Antibody recognition of a bacterial HxlR family regulator

One arginine stands out on this face of the target, a bacterial transcriptional regulator of the HxlR family. It projects from a helix and meets three acidic side chains of an antibody Fv, drawn from both the heavy chain (HC) and the light chain (LC). All structures and binding outcomes described here come from computation, and none has been measured.

Target sequence: MEAAISLIDGKWKAVILYHLQDGPVRFNELRRRSGTVTQRMLTNQLRELEADGLIEREIFVQVPPKVEYRLSDRGRTLTPIIEALKTWGDANMDLFARR

Starting Fv: VH: QVQLVQSGAEVKKPGSSVKVSCKASGGSLNRNPVGWVRQAPGQGLEWVGSVLPIRGITNYARKFQGRVTITADKSSNIAYMELTSLRFEDTAVYYCARETKLPVKKSPYDYYYALEVWGQGTTVTVSS VL: QSALTQPPSASGSPGQSVTISCTGTYNDDDNDNEVSWYQQHAGKVPKLMIFEDSKRPSGVPDRFSGSKSGNTASLTVSGLQAEDEADYYCSSLIYDTLPYVFGGGTKLTVL

Modelled complex:
């Protein structure tokens, strides 16, 4: 239990995994979808997810360079868990009021 | 505390290859990128590339793409840089350096990365 | 990879202050990549002196200070001492593509 939770316990990790479910996403688009995340904070979370083998990174050598991220095969196995968390969160929005 | 020890000086002929090793002690390299930085005589620092040892993920400077291969053996805690088709201008000191996650006070999830731990350097001389 | 531009040399007398600039050529993103500064004495390995534009690692004297405004970072060495004579490099990690970029270096001479 604790080990599995540690893989997604960052502020942005579960949100990143959620946004990668439908295919590869560019770095700047992930930043836009994640709201107020800084480039540094997004990079930190992506590097941790990559080190854990949950996402994969592709650099397209062009001018300017393009970077995309996608779920790895192992990362894709988290999809049902991420969707369940989102579904529960949507059904329980009253708990998050007045934070 | 992590320390990096590099392999010894090498003298190579043009067109040959060199492979420099970088062994860590006092901690694992696995989850921290190991970068390679070179310095030609009288010149500045130049980033060559890096590897994330646990996954073997590499990133190479465009100038070296196609001639450099950076690897790591996570079981032995050693990173390697191999440079092929050597030229006279590849004569330099080659440093390995490990990235350190430097904490930012506001958040446990926000880090600044810098090359904090450096090997002693390996002199590679390319001469006929 | 992006270029960081430093003056090739700087000098000051003992006890004075010297500021070394680092100006980055911005590529395809409007972002504030933070800057690190490295000190390298002749024949020695580089040492991290400043990170995140202005932060000092433990053990670095507070007479070394950093700042950044726009695309220009600055390293200021106050109360110059003879041992401050070294080469100084600025550096930045490019967050989307992840290379490190180094400035050309500044040789600081203490007169």
């Amino acid at each position: 239990m604790e080990a599995a939770i540690s893989l997604i316990d960052g502020k942005w990790k579960a949100v990143i995994l959620y946004h990668l479910q439908d295919g590869p996403v560019r770095f700047n688009e992930l930043r836009r979808r994640s709201g107020t995340v800084t480039q540094r904070m997004l990079t930190n979370q992506l590097r941790e997810l990559e080190a854990d083998g949950l996402i994969e990174r592709e650099i397209f050598v062009q001018v300017p360079p393009k970077v995309e991220y996608r779920l790895s095969d192992r990362g894709r196995t988290l999809t049902p868990i991420i969707e369940a968390l989102k579904t529960w969160g949507d059904a329980n929005m009253d708990l998050f009021a007045r934070r | 505390q992590v320390q990096l020890v590099q392999s010894g000086a090498e003298v190579k002929k043009p067109g040959s290859s060199v492979k420099v090793s970088c062994k860590a002690s006092g901690g694992s390299l696995n989850r921290n990128p190991v970068g390679w930085v070179r310095q030609a005589p009288g010149q500045g620092l130049e980033w060559v590339g890096s590897v994330l040892p646990i996954r073997g993920i590499t990133n190479y400077a465009r100038k070296f793409q196609g001639r450099v291969t950076i690897t790591a053996d996570k079981s032995s805690n050693i990173a390697y840089m191999e440079l092929t088709s050597l030229r006279f201008e590849d004569t330099a000191v080659y440093y390995c350096a490990r990235e350190t996650k430097l904490p930012v006070k506001k958040s446990p999830y926000d880090y600044y990365y810098a090359l904090e731990v450096w090997g002693q350097g390996t002199t590679v001389t390319v001469s006929s | 990879q992006s270029a960081l531009t430093q003056p090739p040399s700087a000098s000051g007398s003992p006890g004075q202050s010297v500021t070394i600039s680092c100006t980055g050529t911005y590529n395809d993103d409007d972002n504030d990549n933070e800057v690190s500064w490295y000190q390298q004495h002749a024949g020695k390995v580089p040492k991290l002196m400043i990170f995140e534009d202005s932060k000092r690692p433990s053990g670095v004297p507070d007479r070394f200070s950093g700042s950044k405004s726009g695309n220009t970072a600055s390293l200021t060495v106050s109360g110059l001492q003879a041992e401050d004579e070294a080469d100084y490099y600025c550096s930045s990690l490019i967050y989307d593509t992840l290379p490190y970029v180094f400035g050309g270096g500044t040789k600081l001479t203490v007169l």

Numbering runs sequentially along each chain. The arginine is target Arg40, and its partners are HC Asp110, LC Glu34 and LC Glu52. Each mutant is built on the best design so far, the incumbent, and compared with it.

HC Ser107Leu/LC Thr97Pro alters a CDR-H3 serine with no lasting target contact and a CDR-L3 threonine that lies against target Pro65 and Val67 and hydrogen-bonds through its backbone to target Arg57. The mutant is expected to bind far more weakly than the incumbent. No reliable pose emerges. Proline lacks an amide hydrogen and restricts the backbone, which could upset the bond to Arg57, but the leucine may also contribute.

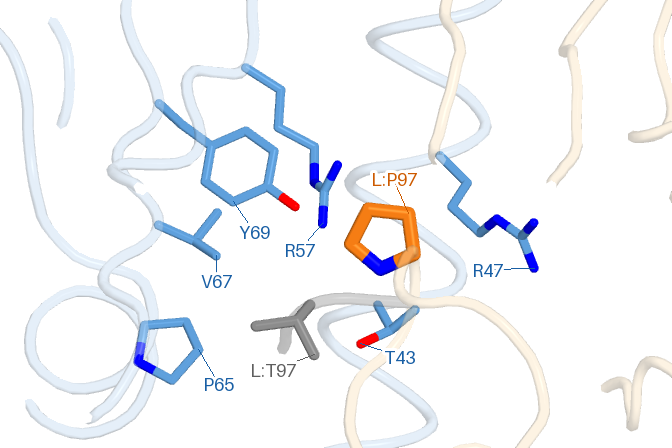
LC Thr97Pro overlaid on the earlier pose near target Arg57, Pro65 and Val67, with the old side chain gray, the new one orange and target residues blue. Dashes in these pictures mark polar contacts in a single prediction; a bond that most other predictions lack is treated as absent in the text.

HC Tyr113His/LC Asp29Thr replaces a CDR-H3 ring resting on target Asn44 and Arg47 and a CDR-L1 carboxylate hydrogen-bonded to target Asn28. Affinity is estimated to be far lower than the incumbent's. The complex cannot be modelled with confidence, and the loss cannot be assigned to either mutation.

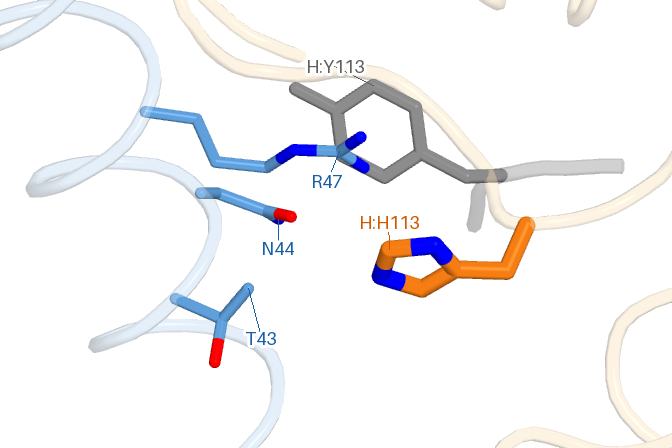
HC Tyr113His overlaid on the earlier pose, with target Thr43, Asn44 and Arg47.

HC Tyr111Ser shortens a CDR-H3 residue that touches target Asn44 and also bonds to it through the backbone. The mutant shows essentially unchanged binding in the prediction. Serine gives up the packing but keeps the hydrogen bond, suggesting that the main chain matters more here than the ring.

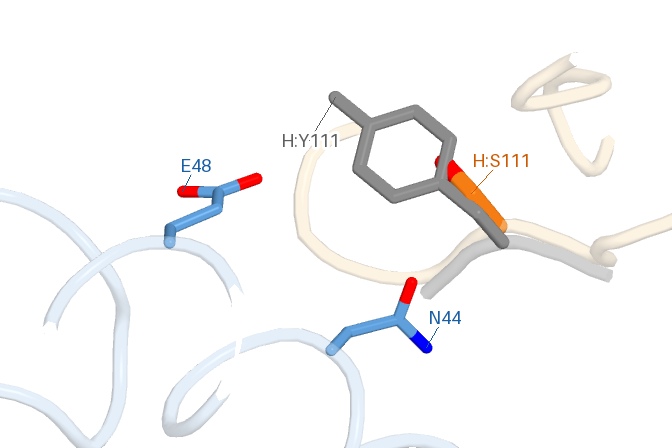
HC Tyr111Ser beside target Asn44 and Glu48.

LC Asn31Thr changes a CDR-L1 residue that lies against target Gln39 and hydrogen-bonds to it. The predicted direction of binding is level. Threonine only grazes Gln39, so the original bond seems to be worth little, perhaps because water can satisfy the same polar groups.

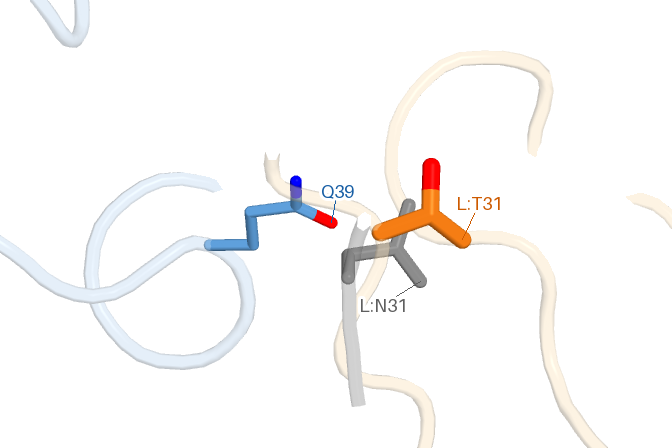
LC Asn31Thr beside target Gln39.

HC Tyr111His puts a smaller, more polar ring in place of the tyrosine on target Asn44. After this mutation, the Fv is predicted to bind much as before. As with serine, the backbone bond survives without the packing, again pointing to the main chain as the useful part.

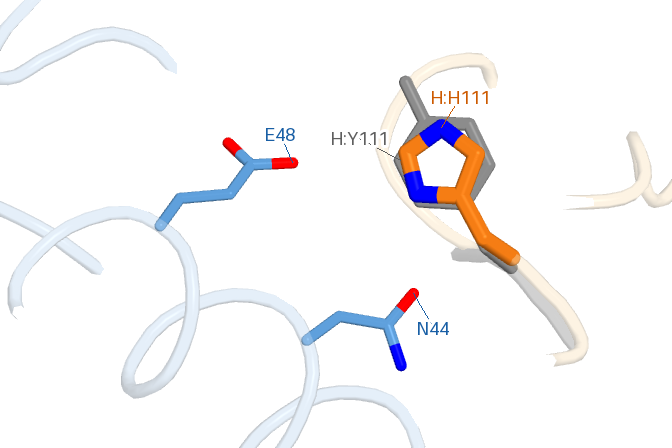
HC Tyr111His beside target Asn44 and Glu48.

LC Tyr95Gln removes a CDR-L3 ring that spans target Gln39, Arg40 and Thr43, at a position whose backbone bonds to Thr43. Following this mutation, the Fv is expected to bind less tightly. Glutamine makes no persistent contact, and a new bond from HC Arg62 to the backbone of target Gln62 does not compensate. A flexible amide is probably a poor substitute for a broad, rigid face against the helix.

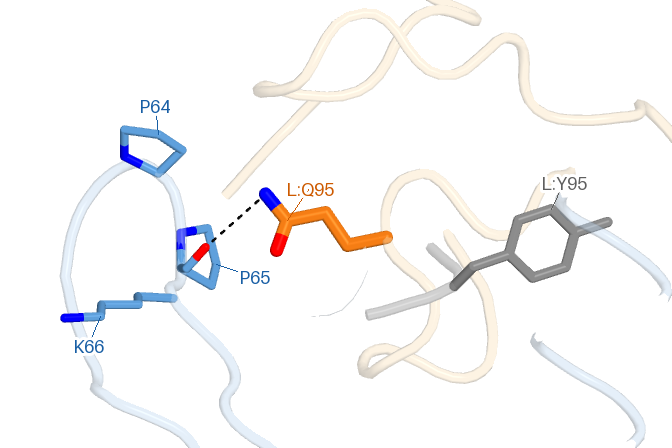
LC Tyr95Gln with the old binder overlaid on the new pose, near target Pro64, Pro65 and Lys66.

HC Tyr112His/LC Tyr95Ser changes a CDR-H3 tyrosine that just brushes target Arg40, together with the ring across target Gln39, Arg40 and Thr43. The mutant is predicted to show much weaker binding. It yields no trustworthy pose. Losing the LC ring is a plausible cause, given the glutamine result, although the histidine's share is unknown.

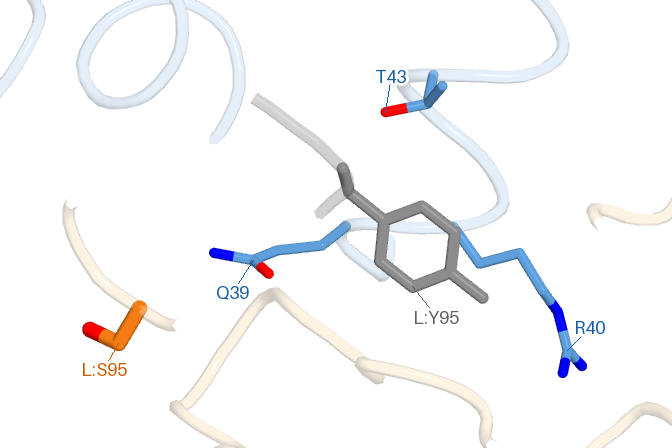
LC Tyr95Ser overlaid on the earlier pose, with target Gln39, Arg40 and Thr43.

HC Tyr113Arg introduces a positive charge where tyrosine rests on target Asn44 and Arg47. Its affinity is estimated to be lower than the incumbent's. The new arginine lies against Arg47, like charge beside like. LC Asp30 gains a backbone bond to target Arg31, but LC Tyr95 and Thr97 lose theirs to target Thr43 and Arg57. Repulsion may be shifting the Fv enough to loosen CDR-L3.

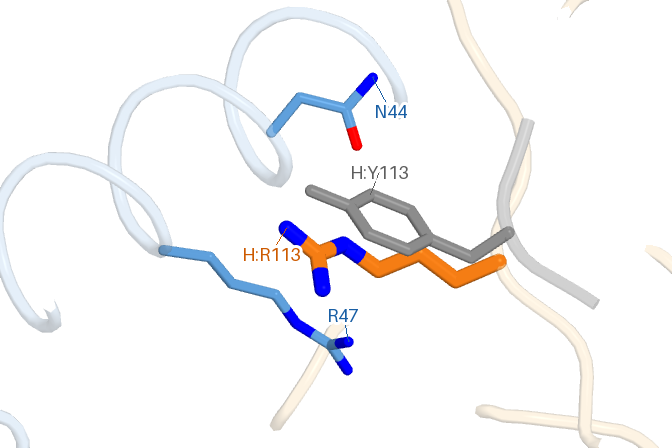
HC Tyr113Arg beside target Asn44 and Arg47.

HC Tyr112Trp/LC Asp29Tyr enlarges both the residue skimming target Arg40 and the one hydrogen-bonded to target Asn28. The mutant shows reduced binding in the model. Tryptophan now leans on Arg40, but the new tyrosine scarcely reaches Asn28, and the same two CDR-L3 backbone bonds disappear. Added bulk at either position may unseat that loop.

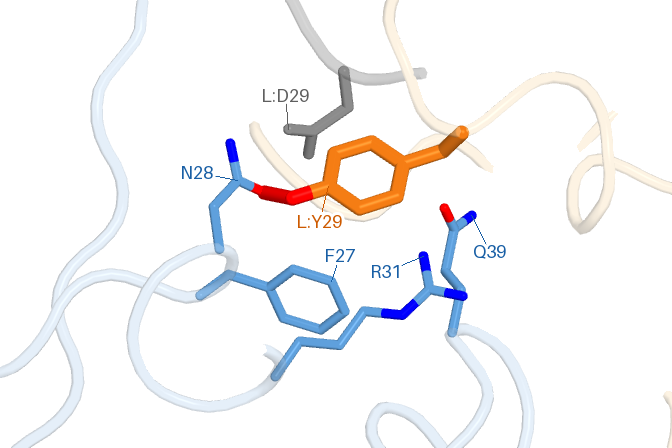
LC Asp29Tyr with the old binder overlaid on the new pose, near target Phe27, Asn28, Arg31 and Gln39.

LC Pro99Phe replaces a CDR-L3 proline that has no regular contact with the target. The predicted direction of binding is upward, and the mutant becomes the incumbent. Phenylalanine reaches Ile59 on a target strand, and LC Leu98 now meets target Arg47, while HC Tyr113 leaves target Asn44. Covering the nonpolar isoleucine probably explains the gain, perhaps helped by a less constrained loop.

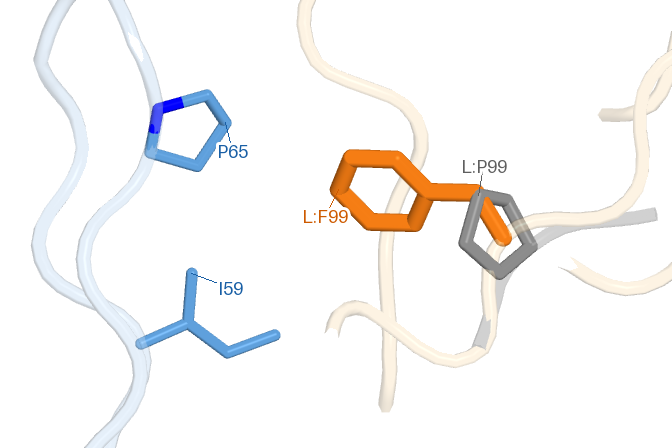
LC Pro99Phe beside target Ile59 and Pro65.

LC Asp96Arg reverses the charge of a CDR-L3 residue that touches target Phe27 and, in this incumbent, bonds through its backbone to target Arg57. After this mutation, the Fv is predicted to bind more tightly, and the arginine is carried forward. It keeps the Phe27 contact and trades the Arg57 bond for one to the backbone of target Pro65, while LC Asn31 gains a backbone bond to target Gln39. Arginine may suit this spot because it can lie along an aromatic ring and still donate a hydrogen bond to a carbonyl, which aspartate cannot.

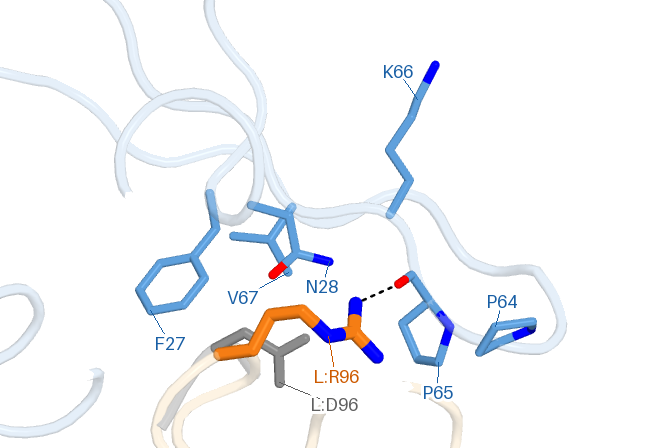
LC Asp96Arg among target Phe27, Asn28, Pro65 and Val67.

HC Ser107Asp places a carboxylate at a CDR-H3 position that has no stable partner on the target. Following this mutation, the Fv is expected to bind about as tightly as the incumbent, so it is not kept. Aspartate forms a salt bridge with target Lys11, and HC Tyr109 settles against target Asp9. An ion pair at the rim may do little more than repay the cost of shedding water.

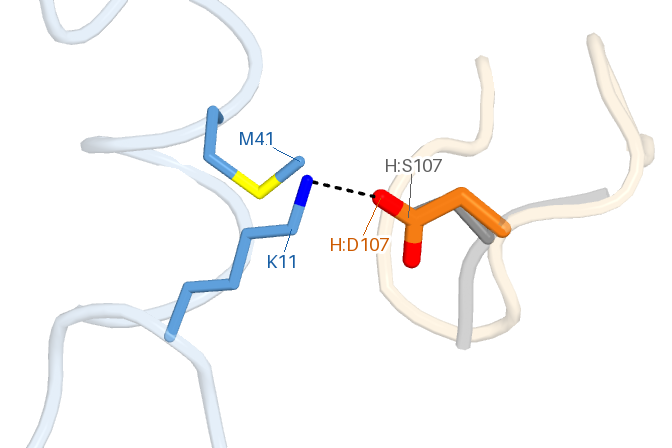
HC Ser107Asp near target Lys11 and Met41.

HC Arg55Gly removes a CDR-H2 side chain that bonds to the backbone of target Ala51 and Asp52 and rests on Ala51 and Gly53. The mutant is expected to bind on par with the incumbent. Glycine loses these contacts, and HC Tyr109 loses a backbone bond to target Asn44, but HC Ile54 moves onto Ala51. That replacement packing may offset the losses.

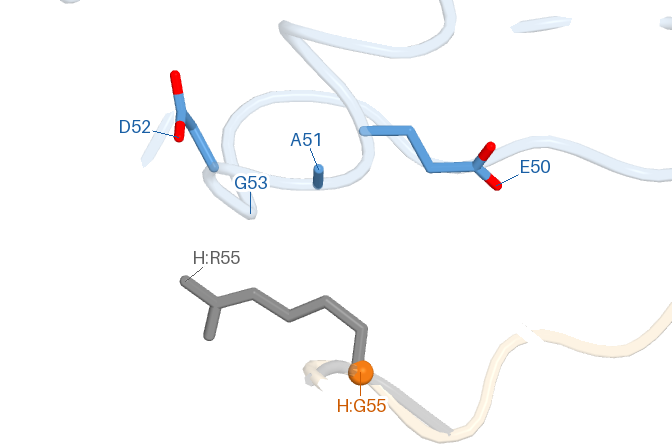
HC Arg55Gly beside target Glu50, Ala51, Asp52 and Gly53.

HC Arg55Gln/LC Arg96Gln neutralizes two arginines, the first bonded to the backbone of target Ala51 and Asp52, the second touching target Phe27 and bonded to Pro65. Affinity is estimated to fall below the incumbent's. HC Gln55 holds on to Ala51 alone, while LC Gln96 stays on Phe27 but bonds to target Asn28 instead. Backbone bonds from LC Asn31 and Tyr95 to target Gln39 and Thr43 vanish, despite a new salt bridge from LC Asp30 to target Arg31. Since HC position 55 tolerates glycine, the LC mutation is the likelier cause, though it is not tested alone.

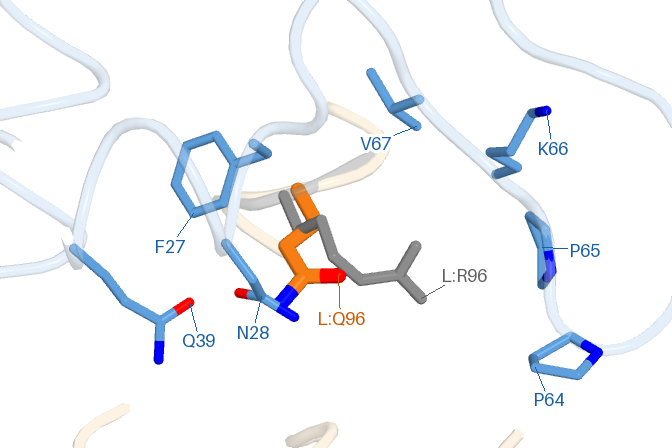
LC Arg96Gln among target Phe27, Asn28, Gln39 and Pro65.

HC Tyr111Arg/Tyr113Gln exchanges the CDR-H3 rings that lie on target Asn44 and Arg47, respectively. The mutant shows sharply reduced binding in the prediction. No dependable pose is found. An added cation near target Arg40 and Arg47 could be unwelcome, but the two mutations cannot be separated.

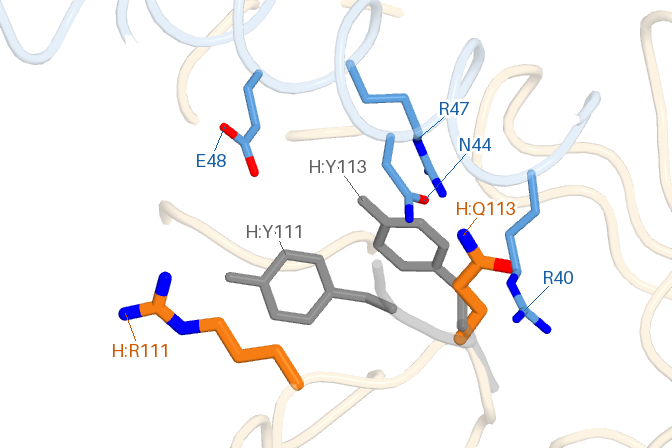
HC Tyr111Arg/Tyr113Gln overlaid on the earlier pose, with target Arg40, Asn44, Arg47 and Glu48.

HC Ser107Asp/Tyr113Thr alters the serine without a target partner and the tyrosine on target Arg47. The predicted direction of binding is upward, and both mutations enter the incumbent. Aspartate here merely grazes target Met41, and threonine only skims target Asn44 and Arg47. HC Tyr109 gains contact with target Asp9, while HC Lys101 loses its salt bridge to target Glu48. Aspartate alone makes little difference, which implicates threonine or the pairing, but the contacts do not explain the gain.

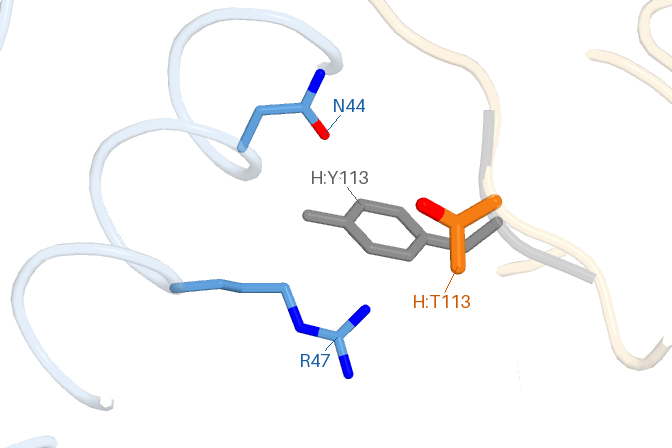
HC Tyr113Thr beside target Asn44 and Arg47.

HC Lys105Ala removes a CDR-H3 positive charge lying close to target Arg40. After this mutation, the Fv is predicted to bind as before, and the lysine stays. Alanine makes no sustained contact. Any repulsion is probably mild, perhaps because the lysine is flexible and Arg40 is already surrounded by carboxylates.

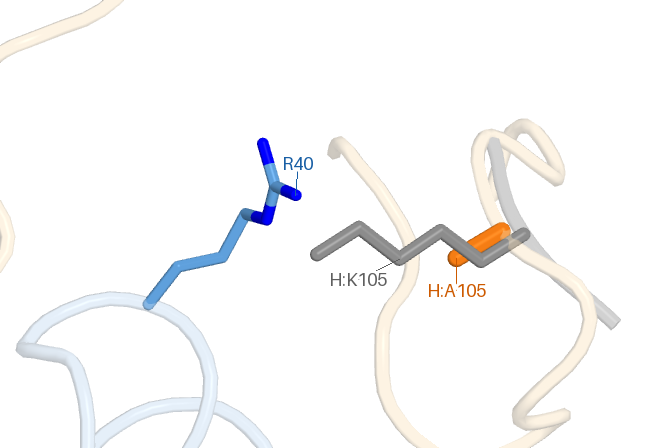
HC Lys105Ala near target Arg40.

The best design overall carries HC Ser107Asp/Tyr113Thr and LC Asp96Arg/Pro99Phe. It has a confidently modelled interface and is predicted to bind far better than the starting Fv.

Final Fv: VH: QVQLVQSGAEVKKPGSSVKVSCKASGGSLNRNPVGWVRQAPGQGLEWVGSVLPIRGITNYARKFQGRVTITADKSSNIAYMELTSLRFEDTAVYYCARETKLPVKKDPYDYYTALEVWGQGTTVTVSS VL: QSALTQPPSASGSPGQSVTISCTGTYNDDDNDNEVSWYQQHAGKVPKLMIFEDSKRPSGVPDRFSGSKSGNTASLTVSGLQAEDEADYYCSSLIYRTLFYVFGGGTKLTVL

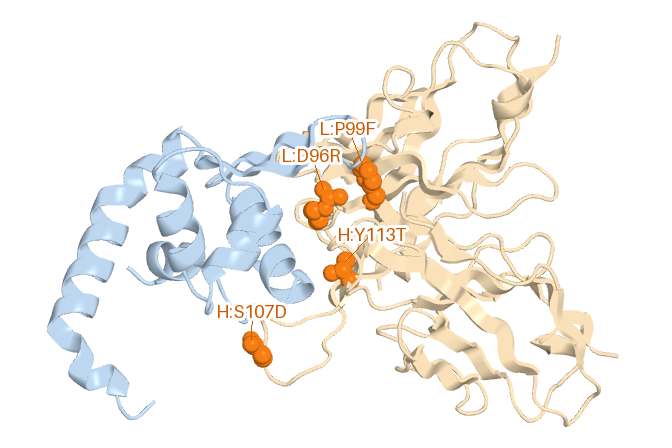
The final complex, with the target pale blue, the Fv pale orange and the side chains that differ from the start as orange spheres.

The predictions favor a binder that grips this target through CDR-L3: tyrosine at LC 95 across target Gln39, Arg40 and Thr43, arginine at LC 96 between target Phe27 and the Pro65 backbone, and phenylalanine at LC 99 over target Ile59. The backbone bonds from LC 95 and 97 to target Thr43 and Arg57 appear worth preserving, since their loss repeatedly accompanies weaker predicted binding. Carboxylates at HC 110, LC 34 and LC 52 meet target Arg40, and HC Glu99 meets target Arg47, in both the starting and final models, though none is tested by mutation.

In CDR-H3, the predictions favor a small, neutral threonine at HC 113, at least alongside Asp107, and accept tyrosine, serine or histidine at HC 111, whose backbone holds target Asn44. HC 55, HC 105 and LC 31 each tolerate a smaller side chain. The changes to avoid are a positive charge at HC 113 beside target Arg47 and loss of the ring at LC 95. Proline at LC 97 and substitutions at HC 112 or LC 29 also warrant caution, though the evidence against them comes only from double mutants.